Q: The target is the hydrogenase maturation factor HypA from Methanobrevibacter: MHEFAMAQGIFSTVYDTAEANDAIEVTEVVIEIGRLAMLNPEQLKFMLGVMFEGEELTKNAKMIIDTIDVDIKCHNGGFEGVGDIDDSDHYAPMILCPKCESHRVEVINGKDITVRSISIEKEDDESEE

The starting design is a 63-residue minibinder: MKRYEVIILPPESEIFTEEEAKRKKRELEEEIKKRGLKGYVVAIVHLAPGKYPVVVSKIRLLN

Backbone model:
Amino acid sequence: MHEFAMAQGIFSTVYDTAEANDAIEVTEVVIEIGRLAMLNPEQLKFMLGVMFEGEELTKNAKMIIDTIDVDIKCHNGGFEGVGDIDDSDHYAPMILCPKCESHRVEVINGKDITVRSISIEKEDDESEE
Amino acid sequence: MKRYEVIILPPESEIFTEEEAKRKKRELEEEIKKRGLKGYVVAIVHLAPGKYPVVVSKIRLLN
Repeated sequence: MHEFAMAQGIFSTVYDTAEANDAIEVTEVVIEIGRLAMLNPEQLKFMLGVMFEGEELTKNAKMIIDTIDVDIKCHNGGFEGVGDIDDSDHYAPMILCPKCESHRVEVINGKDITVRSISIEKEDDESEE
Repeated sequence: MKRYEVIILPPESEIFTEEEAKRKKRELEEEIKKRGLKGYVVAIVHLAPGKYPVVVSKIRLLN
């Protein structure tokens, strides 16, 4: 299932980043989900919640999910902004310029799921300083 | 306890020089102020935790 595989990747990113920074606790995780990522945010949040609760490092982390619009640059008229999503298609949603309805657009943002940030606590272990 | 926010920068955010790091530090500190927070960027580092490289900014949060 795509949501489960994505949740595993996100959890690993959070856990590994926290460990690399010597965290004793993750208190908040901010996840950005692009509207073209083609997944159910509520299902992802549920799976991540289970994974976070399974580890002492992450069990108290507050999860913030930010769904982001698809940003485009139109190569037809130069428009930059939020693109129109036509998701009536069975397979792939179509992204169009809202000014000229051209499909000659570059997607700048909104296709991916990323961990934007984590908030951590570290011990005050620099007593020798 | 010391509190930090670790911002994971996109892979396209390659910071190779001291001047690029200083510029990014100023940008992040401006964002902290816009959020109504107090803090400063401690470090901008490349991490390779075994799966893929990331560039992170550690931000010390102050009250």

How does it sit on the target?

A: The predictions can't place it reliably. All structures and binding effects here are computed, and none is an experimental finding. Each variant is built on and compared with the parent, the best design so far, and every swap is in the binder.

Q: What are Y to E at position 4 and V to G at 6 likely to do to binding?

A: Likely diminish it. Both strip hydrophobic side chains from the first strand, and glycine may also loosen it, but there are no dependable contacts to consult.

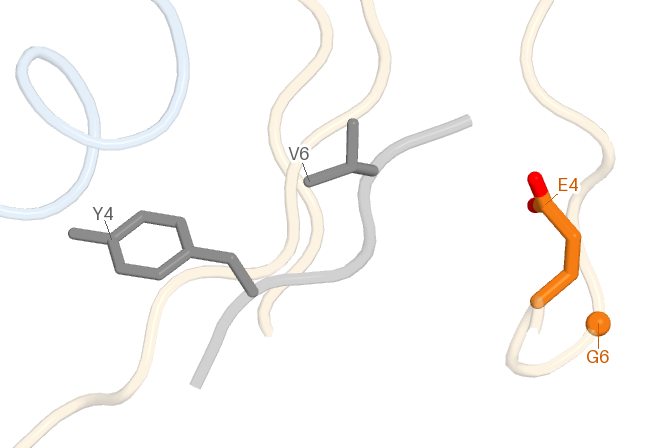
Y to E at 4 and V to G at 6, old binder overlaid on the new pose, with old side chains gray, new ones orange and target residues, blue elsewhere, too distant to draw. Throughout, dashed lines are the polar contacts of just the one model drawn; only those that persist from model to model count as bonds in the text.

Q: Weaker or stronger: the binder with K to H at position 2, E to L at 5 and V to N at 6?

A: Weaker, as predicted. With the placement still uncertain, contacts can't explain the cost of these first-strand swaps.

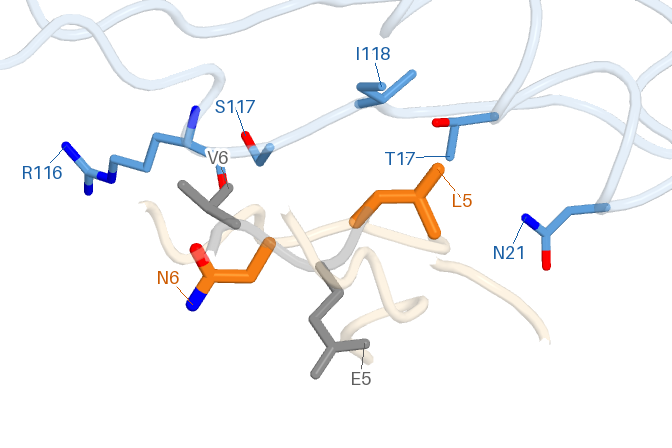
V to N at 6 and E to L at 5, old binder overlaid on the new pose, near target T17, N21 and I118.

Q: Should I expect M to Y at position 1, R to H at 3 and E to D at 31 to boost binding?

A: No, expect a decline. The swaps span the binder's tip, first strand and helix, and no clear pose emerges to explain it.

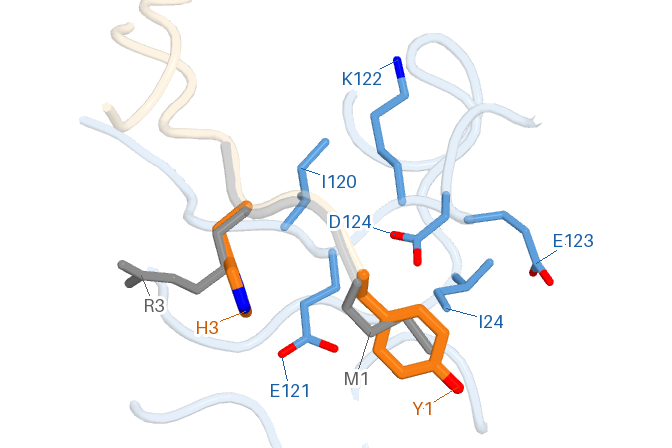
M to Y at 1 and R to H at 3, near target I24, E121 and K122.

Q: With K to L at position 2, E to L at 5 and I to R at 8, would the binder hold on more firmly?

A: No, less firmly in the predictions. Charges shift along the first strand, but where it docks remains unresolved.

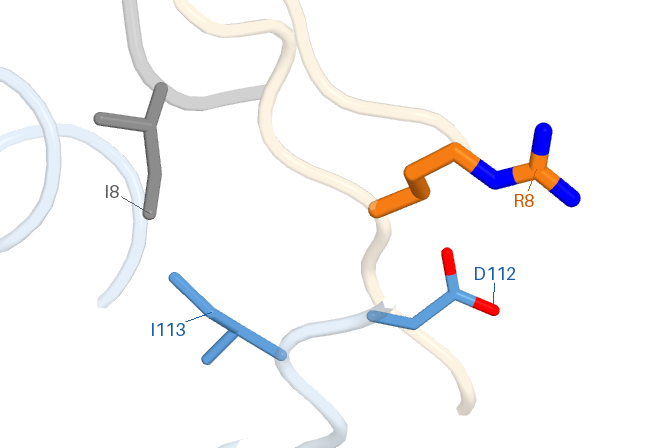
I to R at 8, old binder overlaid on the new pose, near target D112 and I113.

Q: What's Y to F at position 4 likely to do to binding?

A: Likely diminish it. Only a hydroxyl is removed, though without a trustworthy pose its role is unclear.

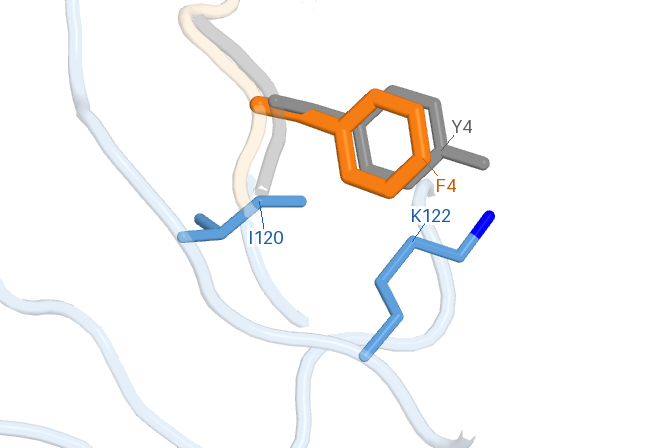
Y to F at 4, beside target I120 and K122.

Q: Weaker or stronger: K to N at position 2, E to R at 30 and V to N at 45?

A: Much stronger, by prediction, and this becomes the parent. The binder now has a definite pose. Its N2 pairs backbone to backbone with target K122 and hydrogen-bonds to D124. Its loop residue N45 hydrogen-bonds to S12 and T13 on the target's helix, which valine's side chain cannot do. R30, in the binder's helix, makes no lasting contact. No single swap can take the credit.

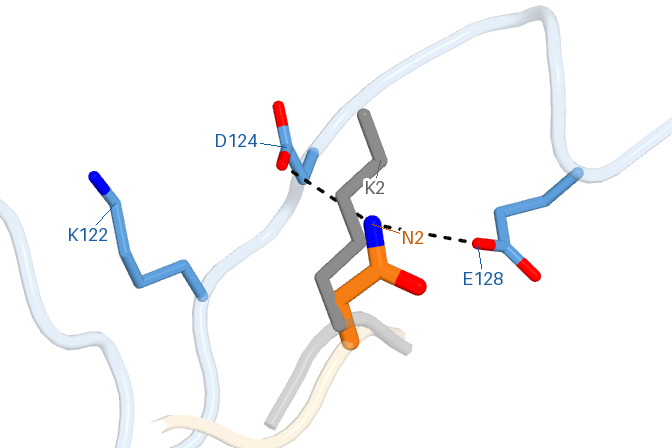
K to N at 2, with target K122, D124 and E128.

Q: Should I expect M to P at position 1 to boost binding?

A: Yes, a boost is predicted, and P1 is kept. Methionine rests against target I24, while proline meets both I24 and E121. Its rigid ring may seat the tip better, although binder N2 loses its hydrogen bond to target D124.

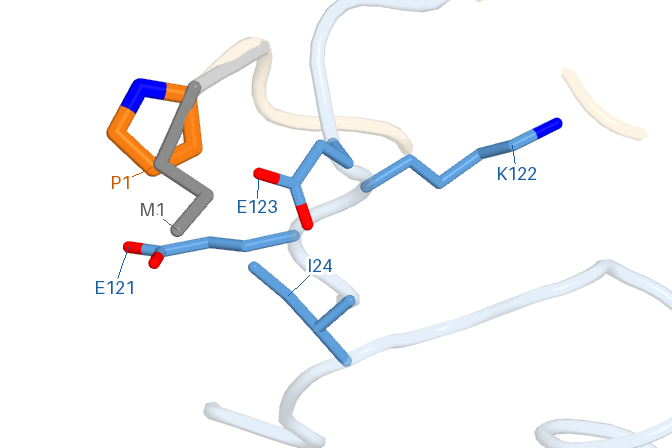
M to P at 1, with target I24 and E121.

Q: With N to K at position 2, V to I at 6 and L to Y at 47, would it hold on more firmly?

A: No, less firmly, as modelled. Binder K2 and I6 preserve the backbone pairing, and Y47 settles against target G9, which leucine only grazes. These contacts don't account for the decline.

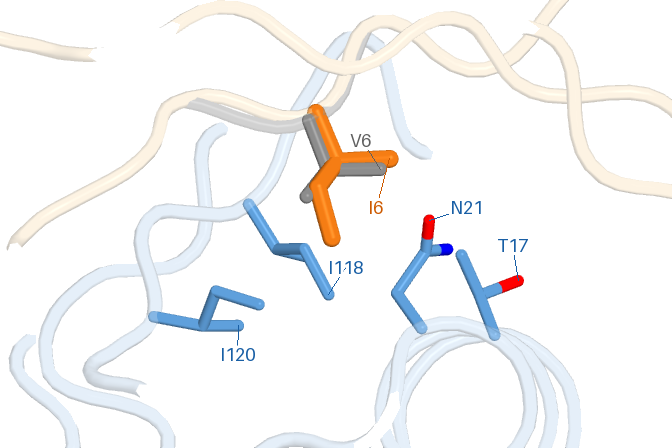
V to I at 6, among target T17, N21, I118 and I120.

Q: What are N to K at position 2, V to I at 6 and N to Y at 45 likely to do?

A: Greatly diminish predicted binding. Binder Y45 gives up the hydrogen bonds to target S12 and T13, lying against D16 and T17 and bonding to T17 instead. Binder I59 also loses target N21. The other two swaps are shared with the previous variant, so the steeper fall suggests that N45 matters.

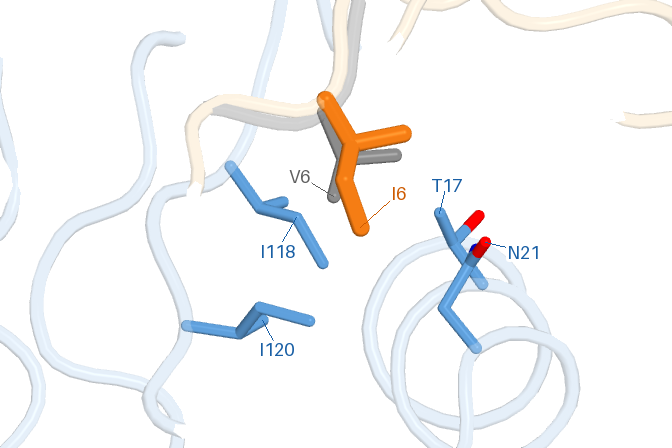
V to I at 6 in this variant, with target T17, N21, I118 and I120.

Q: Weaker or stronger: E to R at position 5, I to V at 7 and I to R at 8?

A: Far weaker in the predictions, with no reliable pose left. In the parent, E5 and I7 only skim the target, but I8 nestles against target T17 and V115 and pairs with the R116 backbone. Arginine may fit that spot poorly, and R116 may repel the added positive charge.

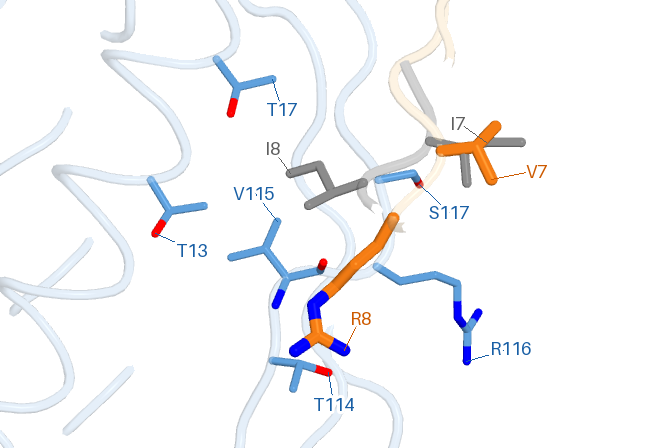
I to R at 8 and I to V at 7, overlaid on the parent's pose, near target T17, V115 and R116.

Q: Should I expect S to A at position 57 to boost binding?

A: No, expect a steep decline. S57, on the binder's third strand, hydrogen-bonds to target N21. Alanine lacks the hydroxyl, and the placement becomes uncertain, suggesting that this bond is an anchor.

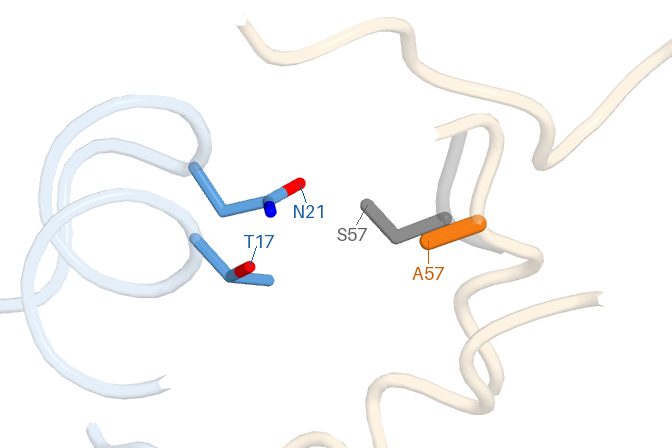
S to A at 57, near target T17 and N21.

Q: With S to L at position 57, would it hold on more firmly?

A: No, far less firmly, as computed. Leucine trades the hydrogen bond for contact with target T17. Binder V6 shifts from target N21 to T17, and binder V41 loses target A20 and N21, so the bulk probably displaces the sheet.

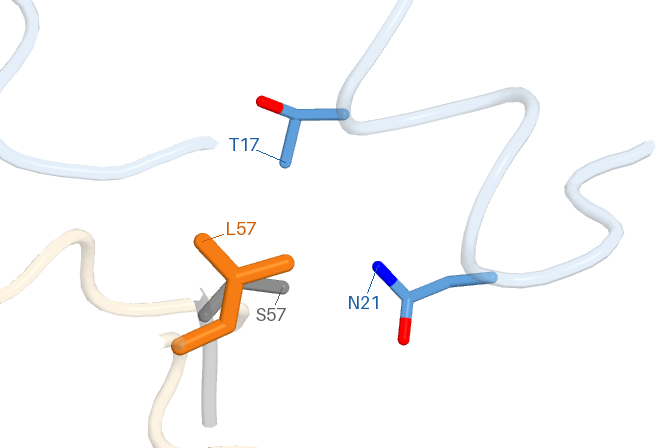
S to L at 57, near target T17 and N21.

Q: What's A to V at position 43 likely to do to binding?

A: Likely nothing, so the parent stays. On the binder's second strand, valine presses against target D16, T17 and A20, which alanine just brushes, and binder H46 gains a backbone hydrogen bond to target S12. More contact needn't mean better predicted binding.

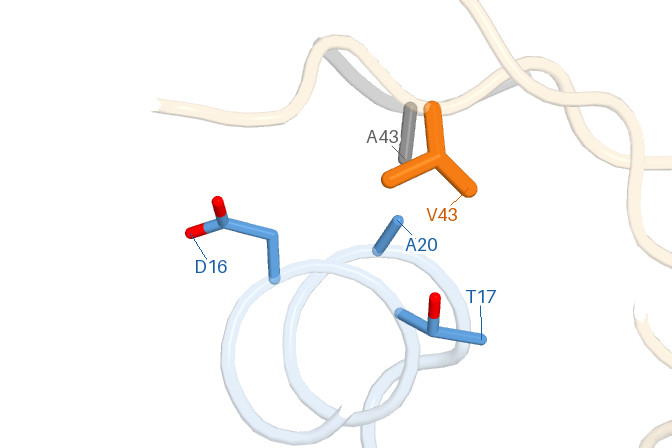
A to V at 43, facing target D16, T17 and A20.

Q: Weaker or stronger: I to E at position 7 and I to L at 44?

A: Weaker, by prediction. Before and after, position 7 hardly reaches target R116 and S117, and 44 only grazes target D16. Binder N45 loses its hydrogen bond to target S12, perhaps because the neighboring swap nudges its loop.

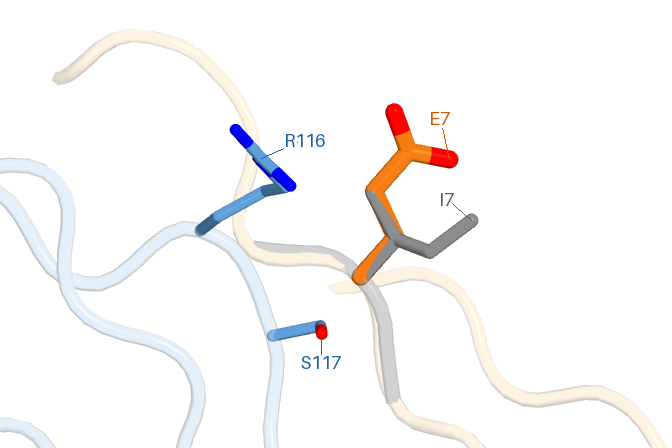
I to E at 7, near target R116 and S117.

Q: Should I expect N to K at position 45 and S to Y at 57 to boost binding?

A: No, expect a decline. Their hydrogen bonds to target S12, T13 and N21 disappear. Lysine merely skims T13 and D16, while tyrosine leans on T17 and A20. Binder V41 and H46 lose contacts too, suggesting that the longer side chains disturb the fit along the target's helix.

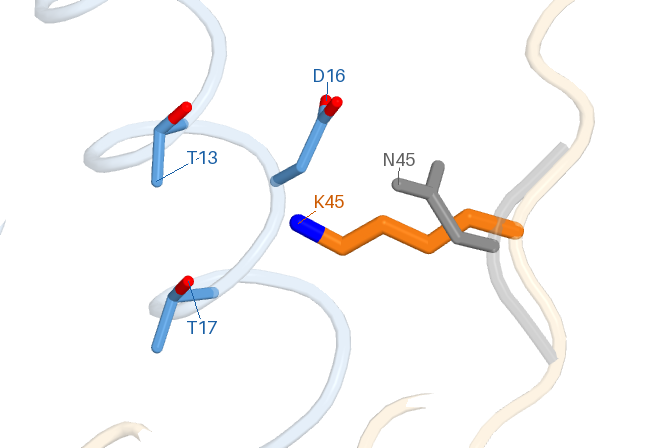
N to K at 45, old binder overlaid on the new pose, near target T13, D16 and T17.

Q: With I to T at position 7 and P to M at 11, would it hold on more firmly?

A: Yes, more firmly in the predictions, and both swaps are kept. Like isoleucine, threonine only brushes target R116 and S117, and loop position 11 makes no persistent contact either way. The contacts leave this gain unexplained.

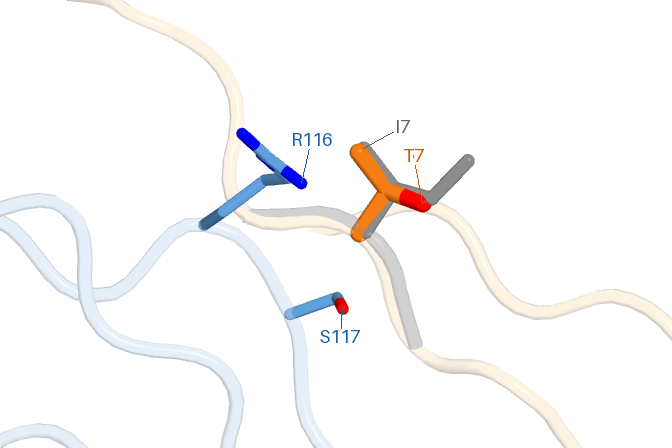
I to T at 7, near target R116 and S117.

Q: What's A to E at position 43 likely to do?

A: Sharply diminish predicted binding. Alanine sits lightly by target D16, T17 and A20, whereas glutamate rests on A20 alone. Binder L47 gains target G9, but binder N45 loses target S12 and binder P1 loses target I24. Since valine is tolerated here, repulsion from target D16 or glutamate's length is a plausible cause.

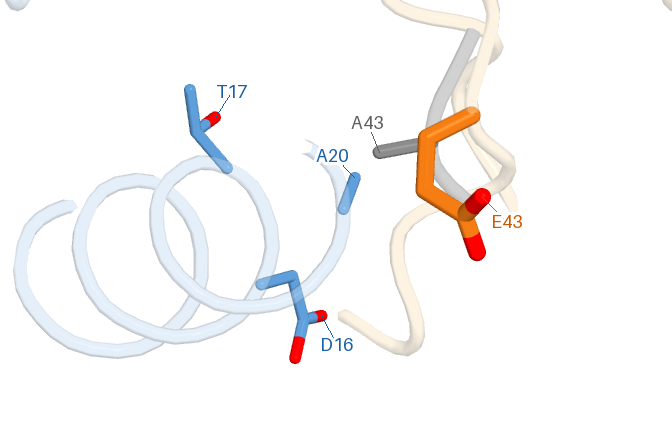
A to E at 43, facing target D16, T17 and A20.

Q: Which design comes out best overall?

A: The one carrying P1, N2, T7, M11, R30 and N45, predicted to bind far better than the start: PNRYEVTILPMESEIFTEEEAKRKKRELEREIKKRGLKGYVVAINHLAPGKYPVVVSKIRLLN

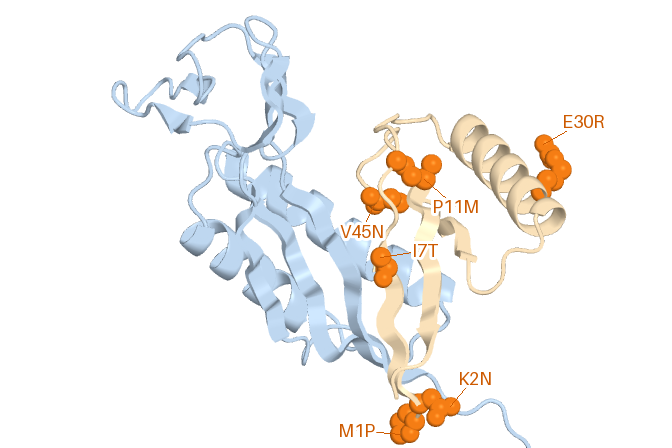
The final complex, with the target pale blue, the binder pale orange and side chains that differ from the start as orange spheres.

Q: What does this target want from a binder?

A: The predictions favor a strand that extends the target's sheet. Binder N2, Y4, V6 and I8 pair with the backbones of target K122, I120, I118 and R116, respectively. Aromatic Y4 and the branched, hydrophobic V6 and I8 add packing, with proline at the tip against target I24 and E121.

Along the target's helix, they favor compact hydrogen-bonding side chains: binder N45 for target S12 and T13, and binder S57 for target N21. The binder's hydrophobic V41 and I59 also meet N21, and its H46 makes a backbone hydrogen bond to target D16.

They disfavor losing the serine at 57 or putting glutamate at 43, where small, uncharged residues fit. Long side chains at 45, arginine at 8 and replacements for V6 also look unfavorable, though those appear only alongside other swaps.